Interviewer: The target is an HxlR family transcriptional regulator from Devosiaceae: MNTDALRHSNVLPGAVHDRANCPVDTAISVIAGKWKLLLLRPLYLHGPLRYNALLRLASPIAAKELTRNLHELEYAGLVKRRPQDDTNSDAYELTELGKTLEQTFRALGEFGTTYLRSRRAT

The starting nanobody, numbered sequentially along its chain, is: QVQLVESGGGLVQAGGSLRLSCAASERTSSIHLMGWFRQAPGKEREFVAAITWRLGTTDYADSVKGRFTISRDNNKNTISLQMNSLKPEDTAVYYCAAGDPFTIWRDPEDYDHWGQGTQVTVSS

Predicted structure:
Amino acid sequence: MNTDALRHSNVLPGAVHDRANCPVDTAISVIAGKWKLLLLRPLYLHGPLRYNALLRLASPIAAKELTRNLHELEYAGLVKRRPQDDTNSDAYELTELGKTLEQTFRALGEFGTTYLRSRRAT
Amino acid sequence: QVQLVESGGGLVQAGGSLRLSCAASERTSSIHLMGWFRQAPGKEREFVAAITWRLGTTDYADSVKGRFTISRDNNKNTISLQMNSLKPEDTAVYYCAAGDPFTIWRDPEDYDHWGQGTQVTVSS
Repeated sequence: MNTDALRHSNVLPGAVHDRANCPVDTAISVIAGKWKLLLLRPLYLHGPLRYNALLRLASPIAAKELTRNLHELEYAGLVKRRPQDDTNSDAYELTELGKTLEQTFRALGEFGTTYLRSRRAT
Repeated sequence: QVQLVESGGGLVQAGGSLRLSCAASERTSSIHLMGWFRQAPGKEREFVAAITWRLGTTDYADSVKGRFTISRDNNKNTISLQMNSLKPEDTAVYYCAAGDPFTIWRDPEDYDHWGQGTQVTVSS
């Protein structure tokens, strides 16, 4: 059991103010997790997508995980539902805030590309 | 599957302008980033400018910033490069390219599709 499970606050001694005000920590808390980046990428590439299209494009995500992660992305203000039809099929799309993450994904992709090349260079 | 066709190259005097165009045969999952590279004789291919298809985000090489403008026309699957204040060092074969936007835009290795190139010659 680690000591984080024993504390009521999320602060650490000696670094409390820096950690509480770190925008990188905020960004990570919003977009971290196994699925969030995988769901946001198809929205950048293809635009508004219905639930079943996202399920297919983010395979092998399970429907339960897709529903939860979409709800979390909506709550964070990165994704919104747009009514398209009479009742059954909303499309999900990036909000204006969600679109600002494009530069973040570009930077992550640049690092990832560089990292993979460093592993293959002998 | 995707074909890129450049047009608009030619000969122009220093200080002049040219407009390059590149038409993509279709929009697929692999043409979300489009851009221009150029290669002068004896030199490596270098990045000029790129634009994302969906959001219109751009990047420019420092040597062309303020003189060149990249744009897109979603209805025609076409990007364009307006080149103003041309200099003799802009002389090169210009290539249209397409690929994934979440990578190193300035590295030609990261682009999946290439046009045949169009010659731009700037006389002094």

Designer: Every structure and binding outcome here is a prediction, with no experimental measurement behind it.

Interviewer: Would you keep the F102Y and D107A variant or drop it?

Designer: Drop it; predicted binding suffers badly. In CDR3, F102 rests against the target's R41, Y44, L45 and F105, while D107 forms a salt bridge with its R117. Adding a hydroxyl to a largely greasy contact or removing that charge could each hurt. The variant has no reliable pose to tell us which.

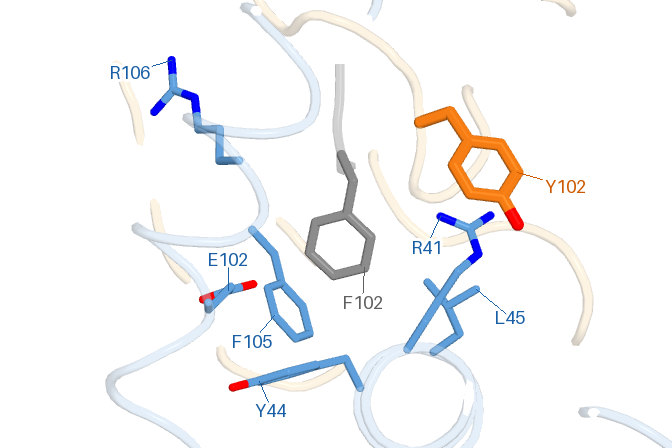
F102Y overlaid on the earlier pose near target R41, Y44, L45 and F105, with the old side chain gray, the new orange and the target blue. Throughout, dashed lines are the polar contacts of just the one model drawn; the text counts only contacts that most of the models share.

Interviewer: Would S29D, L55I, P101Y and W105Y tighten or loosen the grip?

Designer: Loosen it greatly, the prediction says. S29 in CDR1 only grazes target H46, but L55 in CDR2 lies against target Y44, K99 and E102. In CDR3, P101 meets target L45 and W105 meets target R106. Reshaping these side chains may spoil the fit, though no dependable pose emerges.

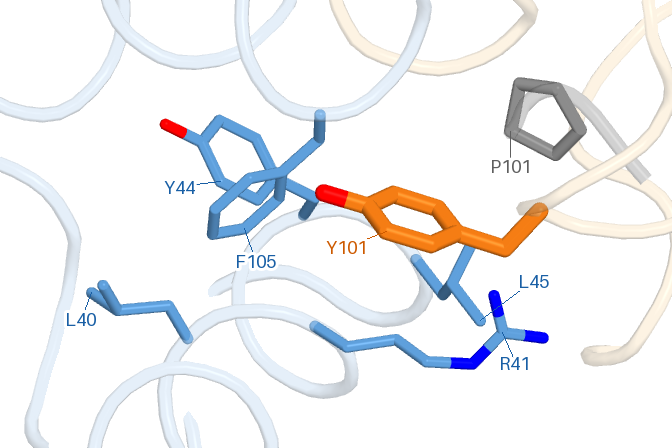
P101Y overlaid near target R41, Y44 and L45.

Interviewer: Do L55S and D59F make this a weaker binder?

Designer: Yes, much weaker, as modelled. Serine gives up leucine's hydrophobic bulk, and phenylalanine cannot replace the salt bridge from D59 in CDR2 to target R106. The new contacts are uncertain.

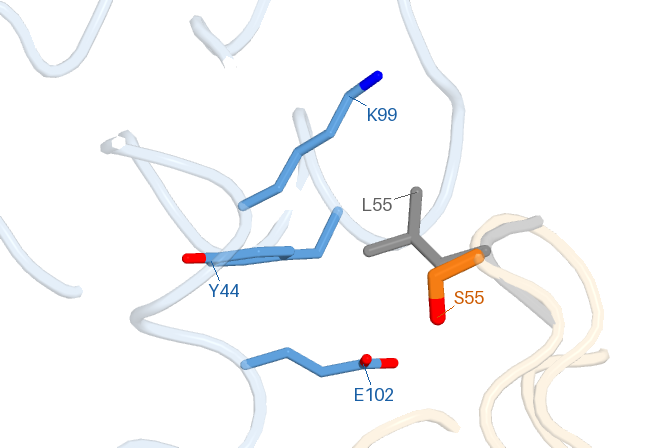
L55S overlaid near target Y44, K99 and E102.

Interviewer: True or false: R54E, D100Y, P101F and F102N strengthen binding.

Designer: False; computed binding gets far weaker, with no settled pose. R54 in CDR2 lies against target G47, and D100 in CDR3 pairs with target R41. Losing that charge pair, proline's rigidity and the ring at 102 together leaves several plausible causes.

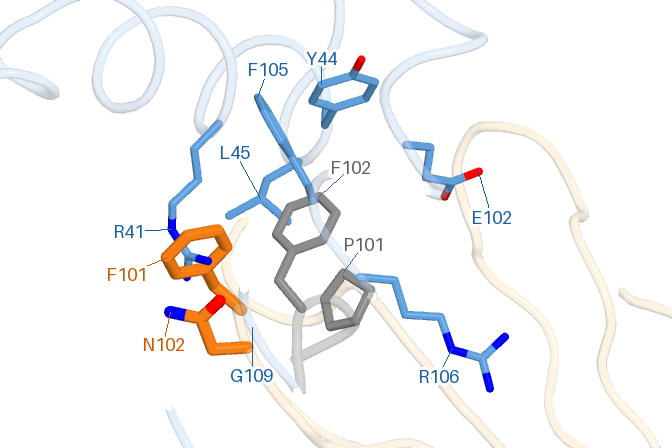
F102N and P101F overlaid near target R41, Y44, L45 and F105.

Interviewer: Keep or drop R54M, D59K, F102V and E109K?

Designer: Drop them; expected binding falls sharply. D59 and CDR3's E109 pair with target R106 and R117, so lysines could turn attraction into repulsion. Valine also shrinks position 102, and methionine uncharges 54. The variant cannot be placed with confidence.

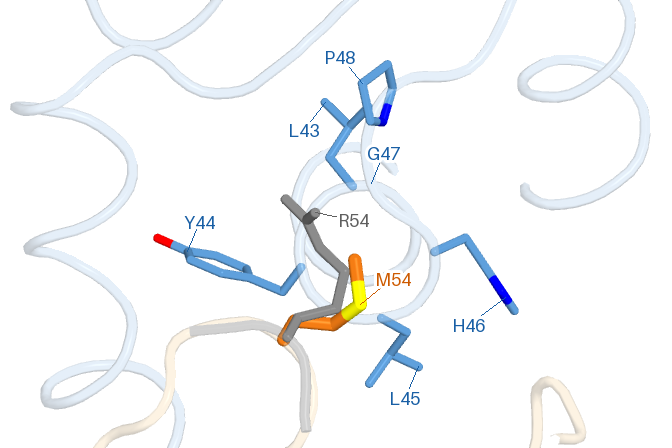
R54M overlaid near target H46, G47 and P48.

Interviewer: Do I31T, T57S, T103P and D110E tighten or loosen the hold?

Designer: They loosen it considerably in the prediction. I31 in CDR1 has no lasting contact. T57 in CDR2 hydrogen-bonds to target E102; in CDR3, T103 does likewise with target T113, and D110 pairs with target R117. Proline removes a hydroxyl and constrains the backbone, but without a trustworthy pose that is only a suspect.

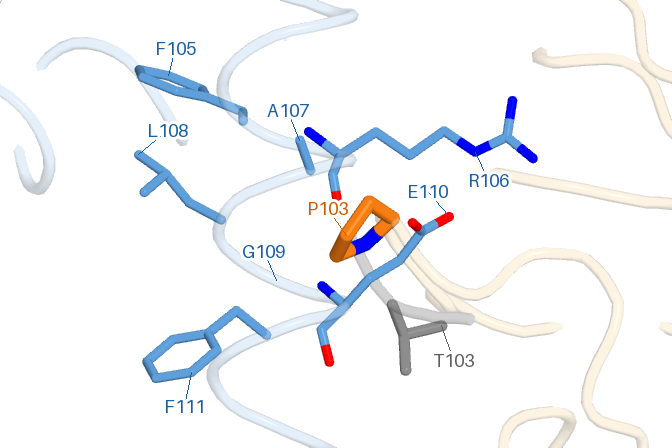
T103P overlaid near target R106, G109 and E110.

Interviewer: Is the binder weaker with T52R and D59Y?

Designer: Yes, far weaker by prediction, and its placement is unclear. T52 in CDR2 hydrogen-bonds to target E102. Arginine could complement that acid but may be too long, while tyrosine forfeits the salt bridge to target R106.

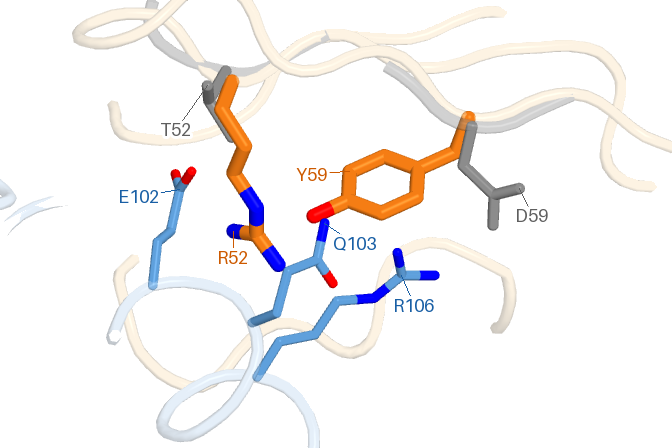
T52R and D59Y overlaid near target E102, Q103 and R106.

Interviewer: True or false: T57R and W105Y improve binding.

Designer: False; modelled binding gets much weaker. Arginine replaces another small hydrogen-bond partner of target E102, and tyrosine offers target R106 a smaller aromatic face. With no convincing pose, crowding and lost packing remain guesses.

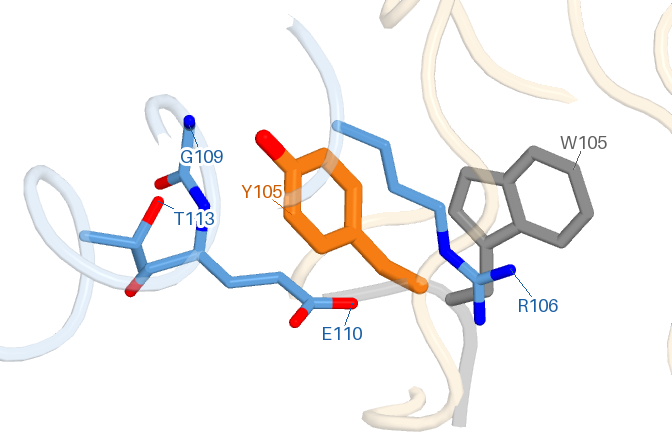
W105Y overlaid near target R106, G109, E110 and T113.

Interviewer: Would you keep W105H with D110E?

Designer: No; predicted binding suffers heavily, and the pose is unresolved. Glutamate preserves the charge facing target R117, whereas histidine shrinks the ring against target R106. I suspect the tryptophan matters, though it never changes alone.

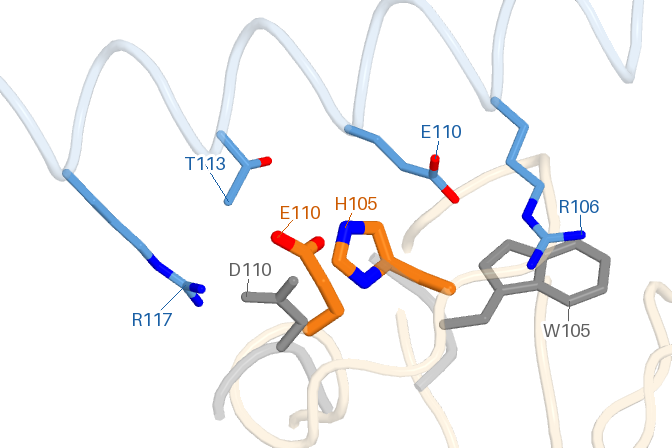
D110E and W105H overlaid near target R106, T113 and R117.

Interviewer: Would F102G and T103H tighten or loosen the grip?

Designer: Loosen it, as computed. Glycine removes the ring lying against target Y44, L45 and F105, and histidine replaces the hydroxyl bonded to target T113. The uncertain pose cannot explain why this loss is milder than the earlier ones.

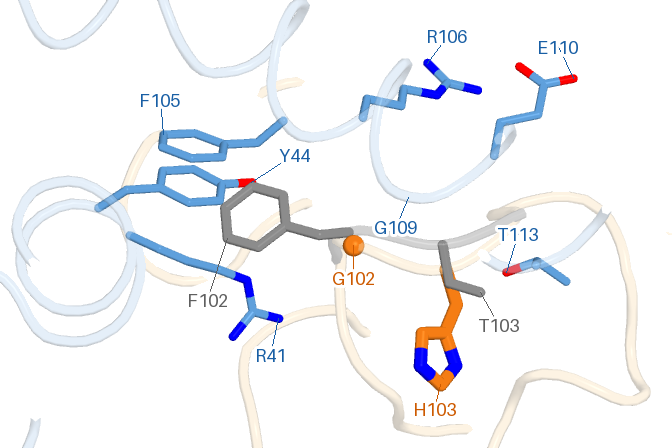
F102G and T103H near target R41, Y44, F105 and T113.

Interviewer: Do R54H, T103F, I104P and D110E make a weaker binder?

Designer: Not weaker; far stronger in the prediction, so this becomes the working design. H54 lies against target H46 as well as G47. P104 in CDR3 retains isoleucine's contacts with target E110 and T113, and the binder's E110 keeps the bridge to target R117. F103 has no stable contact, and H32 in CDR1 loses its hydrogen bond to target L45's backbone, but F102 now reaches target L37. Proline may steady the loop, although no single swap can take the credit.

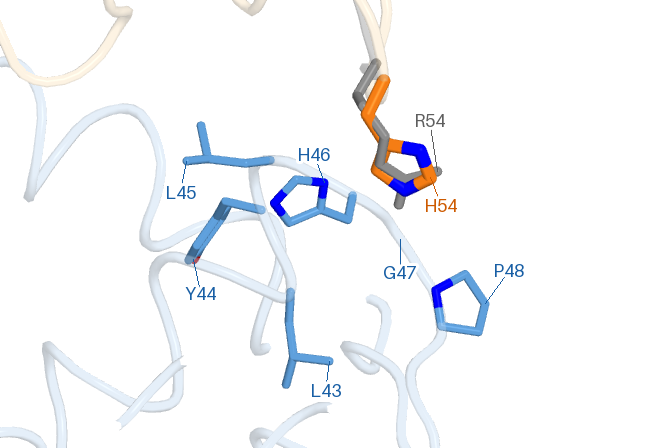
R54H near target H46, G47 and P48.

Interviewer: True or false: adding F102K and D107Y strengthens binding.

Designer: False; expected binding gets far weaker, with no credible pose. Lysine puts a positive charge where the ring met target L37, R41 and F105, and tyrosine gives up a salt bridge to target R117. Either could be costly.

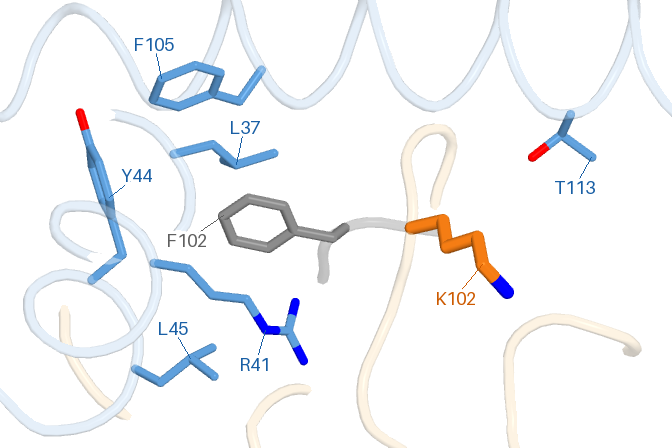
F102K overlaid near target L37, R41 and F105.

Interviewer: Keep or drop W53M, H54S, F103Q and E110F?

Designer: Drop them; modelled binding suffers. Positions 53, in CDR2, and 103 make no regular contact before or after. S54 trades packing on target H46 and G47 for a hydrogen bond to target Y44's backbone, and H32 regains its bond. F110 leans on target T113 and R117 but loses the salt bridge. The added contacts apparently do not repay the losses.

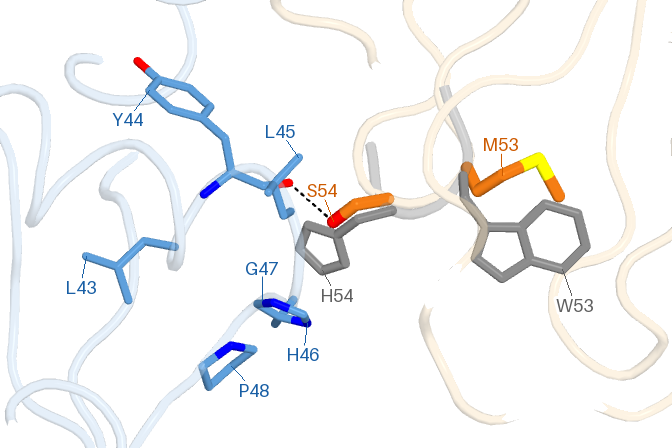
H54S and W53M near target Y44, H46 and G47.

Interviewer: Would S29Y, D59E, D100Y and R106K tighten or loosen the hold?

Designer: Loosen it, by prediction. Y29 sits more fully against target H46, and changing the binder's R106 in CDR3 removes a close like-charge encounter with the target's R106. However, E59 keeps its salt bridge to that target arginine but no longer packs against it, Y100 exchanges the bridge to target R41 for contact with L45, and F102 loses target L37. Those losses may outweigh the gains.

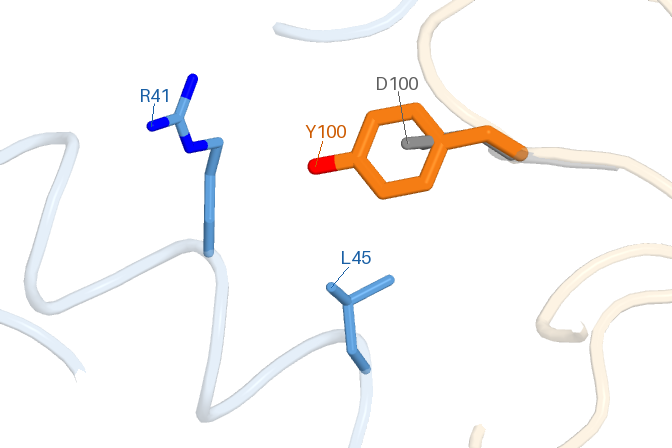
D100Y near target R41 and L45.

Interviewer: Do W53R and D112A weaken the binder?

Designer: They strengthen it, as computed, and both join the working design. Neither position 53 nor 112, in CDR3, has a persistent target contact before or after, so the contacts do not explain the gain.

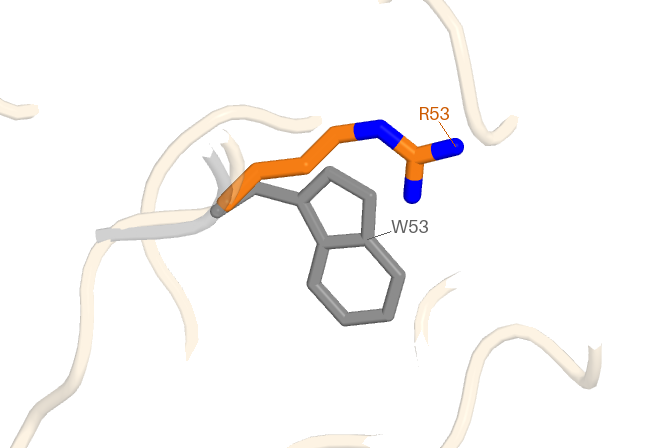
W53R, with no target residue close enough to draw.

Interviewer: True or false: S29Y, S30R, R53W and F103P strengthen binding.

Designer: False; predicted binding gets much weaker. Y29 loses serine's faint touch on target H46, position 30 in CDR1 and position 53 stay out of steady contact, and P103 only brushes target T113. Contacts explain little here. The variant undoes a swap from the previous step, and proline beside P104 might distort CDR3.

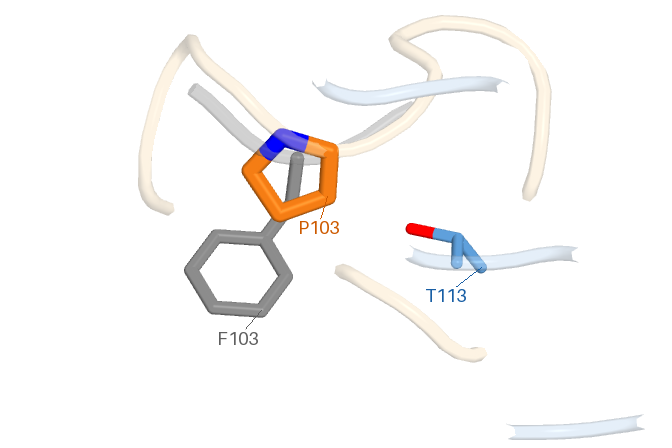
F103P near target T113.

Interviewer: Which design comes out best overall?

Designer: The one carrying W53R, R54H, T103F, I104P, D110E and D112A. It is predicted to bind far better than the start, with moderate confidence in its interface: QVQLVESGGGLVQAGGSLRLSCAASERTSSIHLMGWFRQAPGKEREFVAAITRHLGTTDYADSVKGRFTISRDNNKNTISLQMNSLKPEDTAVYYCAAGDPFFPWRDPEEYAHWGQGTQVTVSS

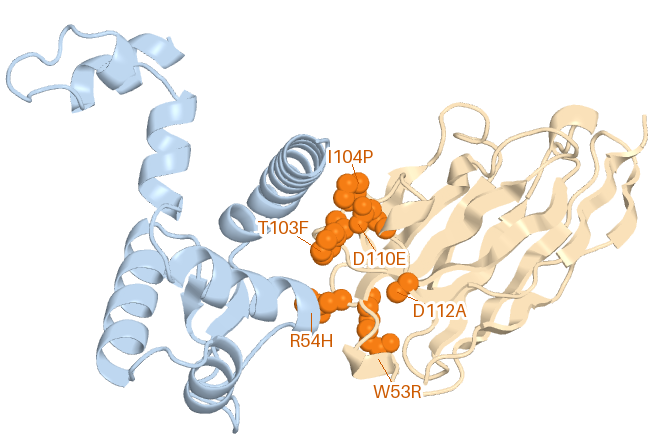
The final complex, target pale blue and binder pale orange, with side chains that differ from the start as orange spheres.

Interviewer: What does this target want from a binder?

Designer: The predictions favor a hydrophobic center supported by acids. F102 lies against target L37, R41, Y44, L45 and F105, with H32 and P101 also covering L45 and L55 meeting Y44 and K99. The binder's D59 pairs with target R106, D100 with target R41, and D107 and E110 with target R117.

Around these, they favor tryptophan at 105 against target R106, a small hydrogen-bonding threonine at 57 for target E102, histidine at 54 beside target H46 and G47, and proline at 104 against target E110 and T113.

They disfavor replacing F102 or W105, making those acids neutral or positive, and putting arginine at 52 or 57 or proline at 103. Since every step combines swaps, these preferences are inferences from groups of changes.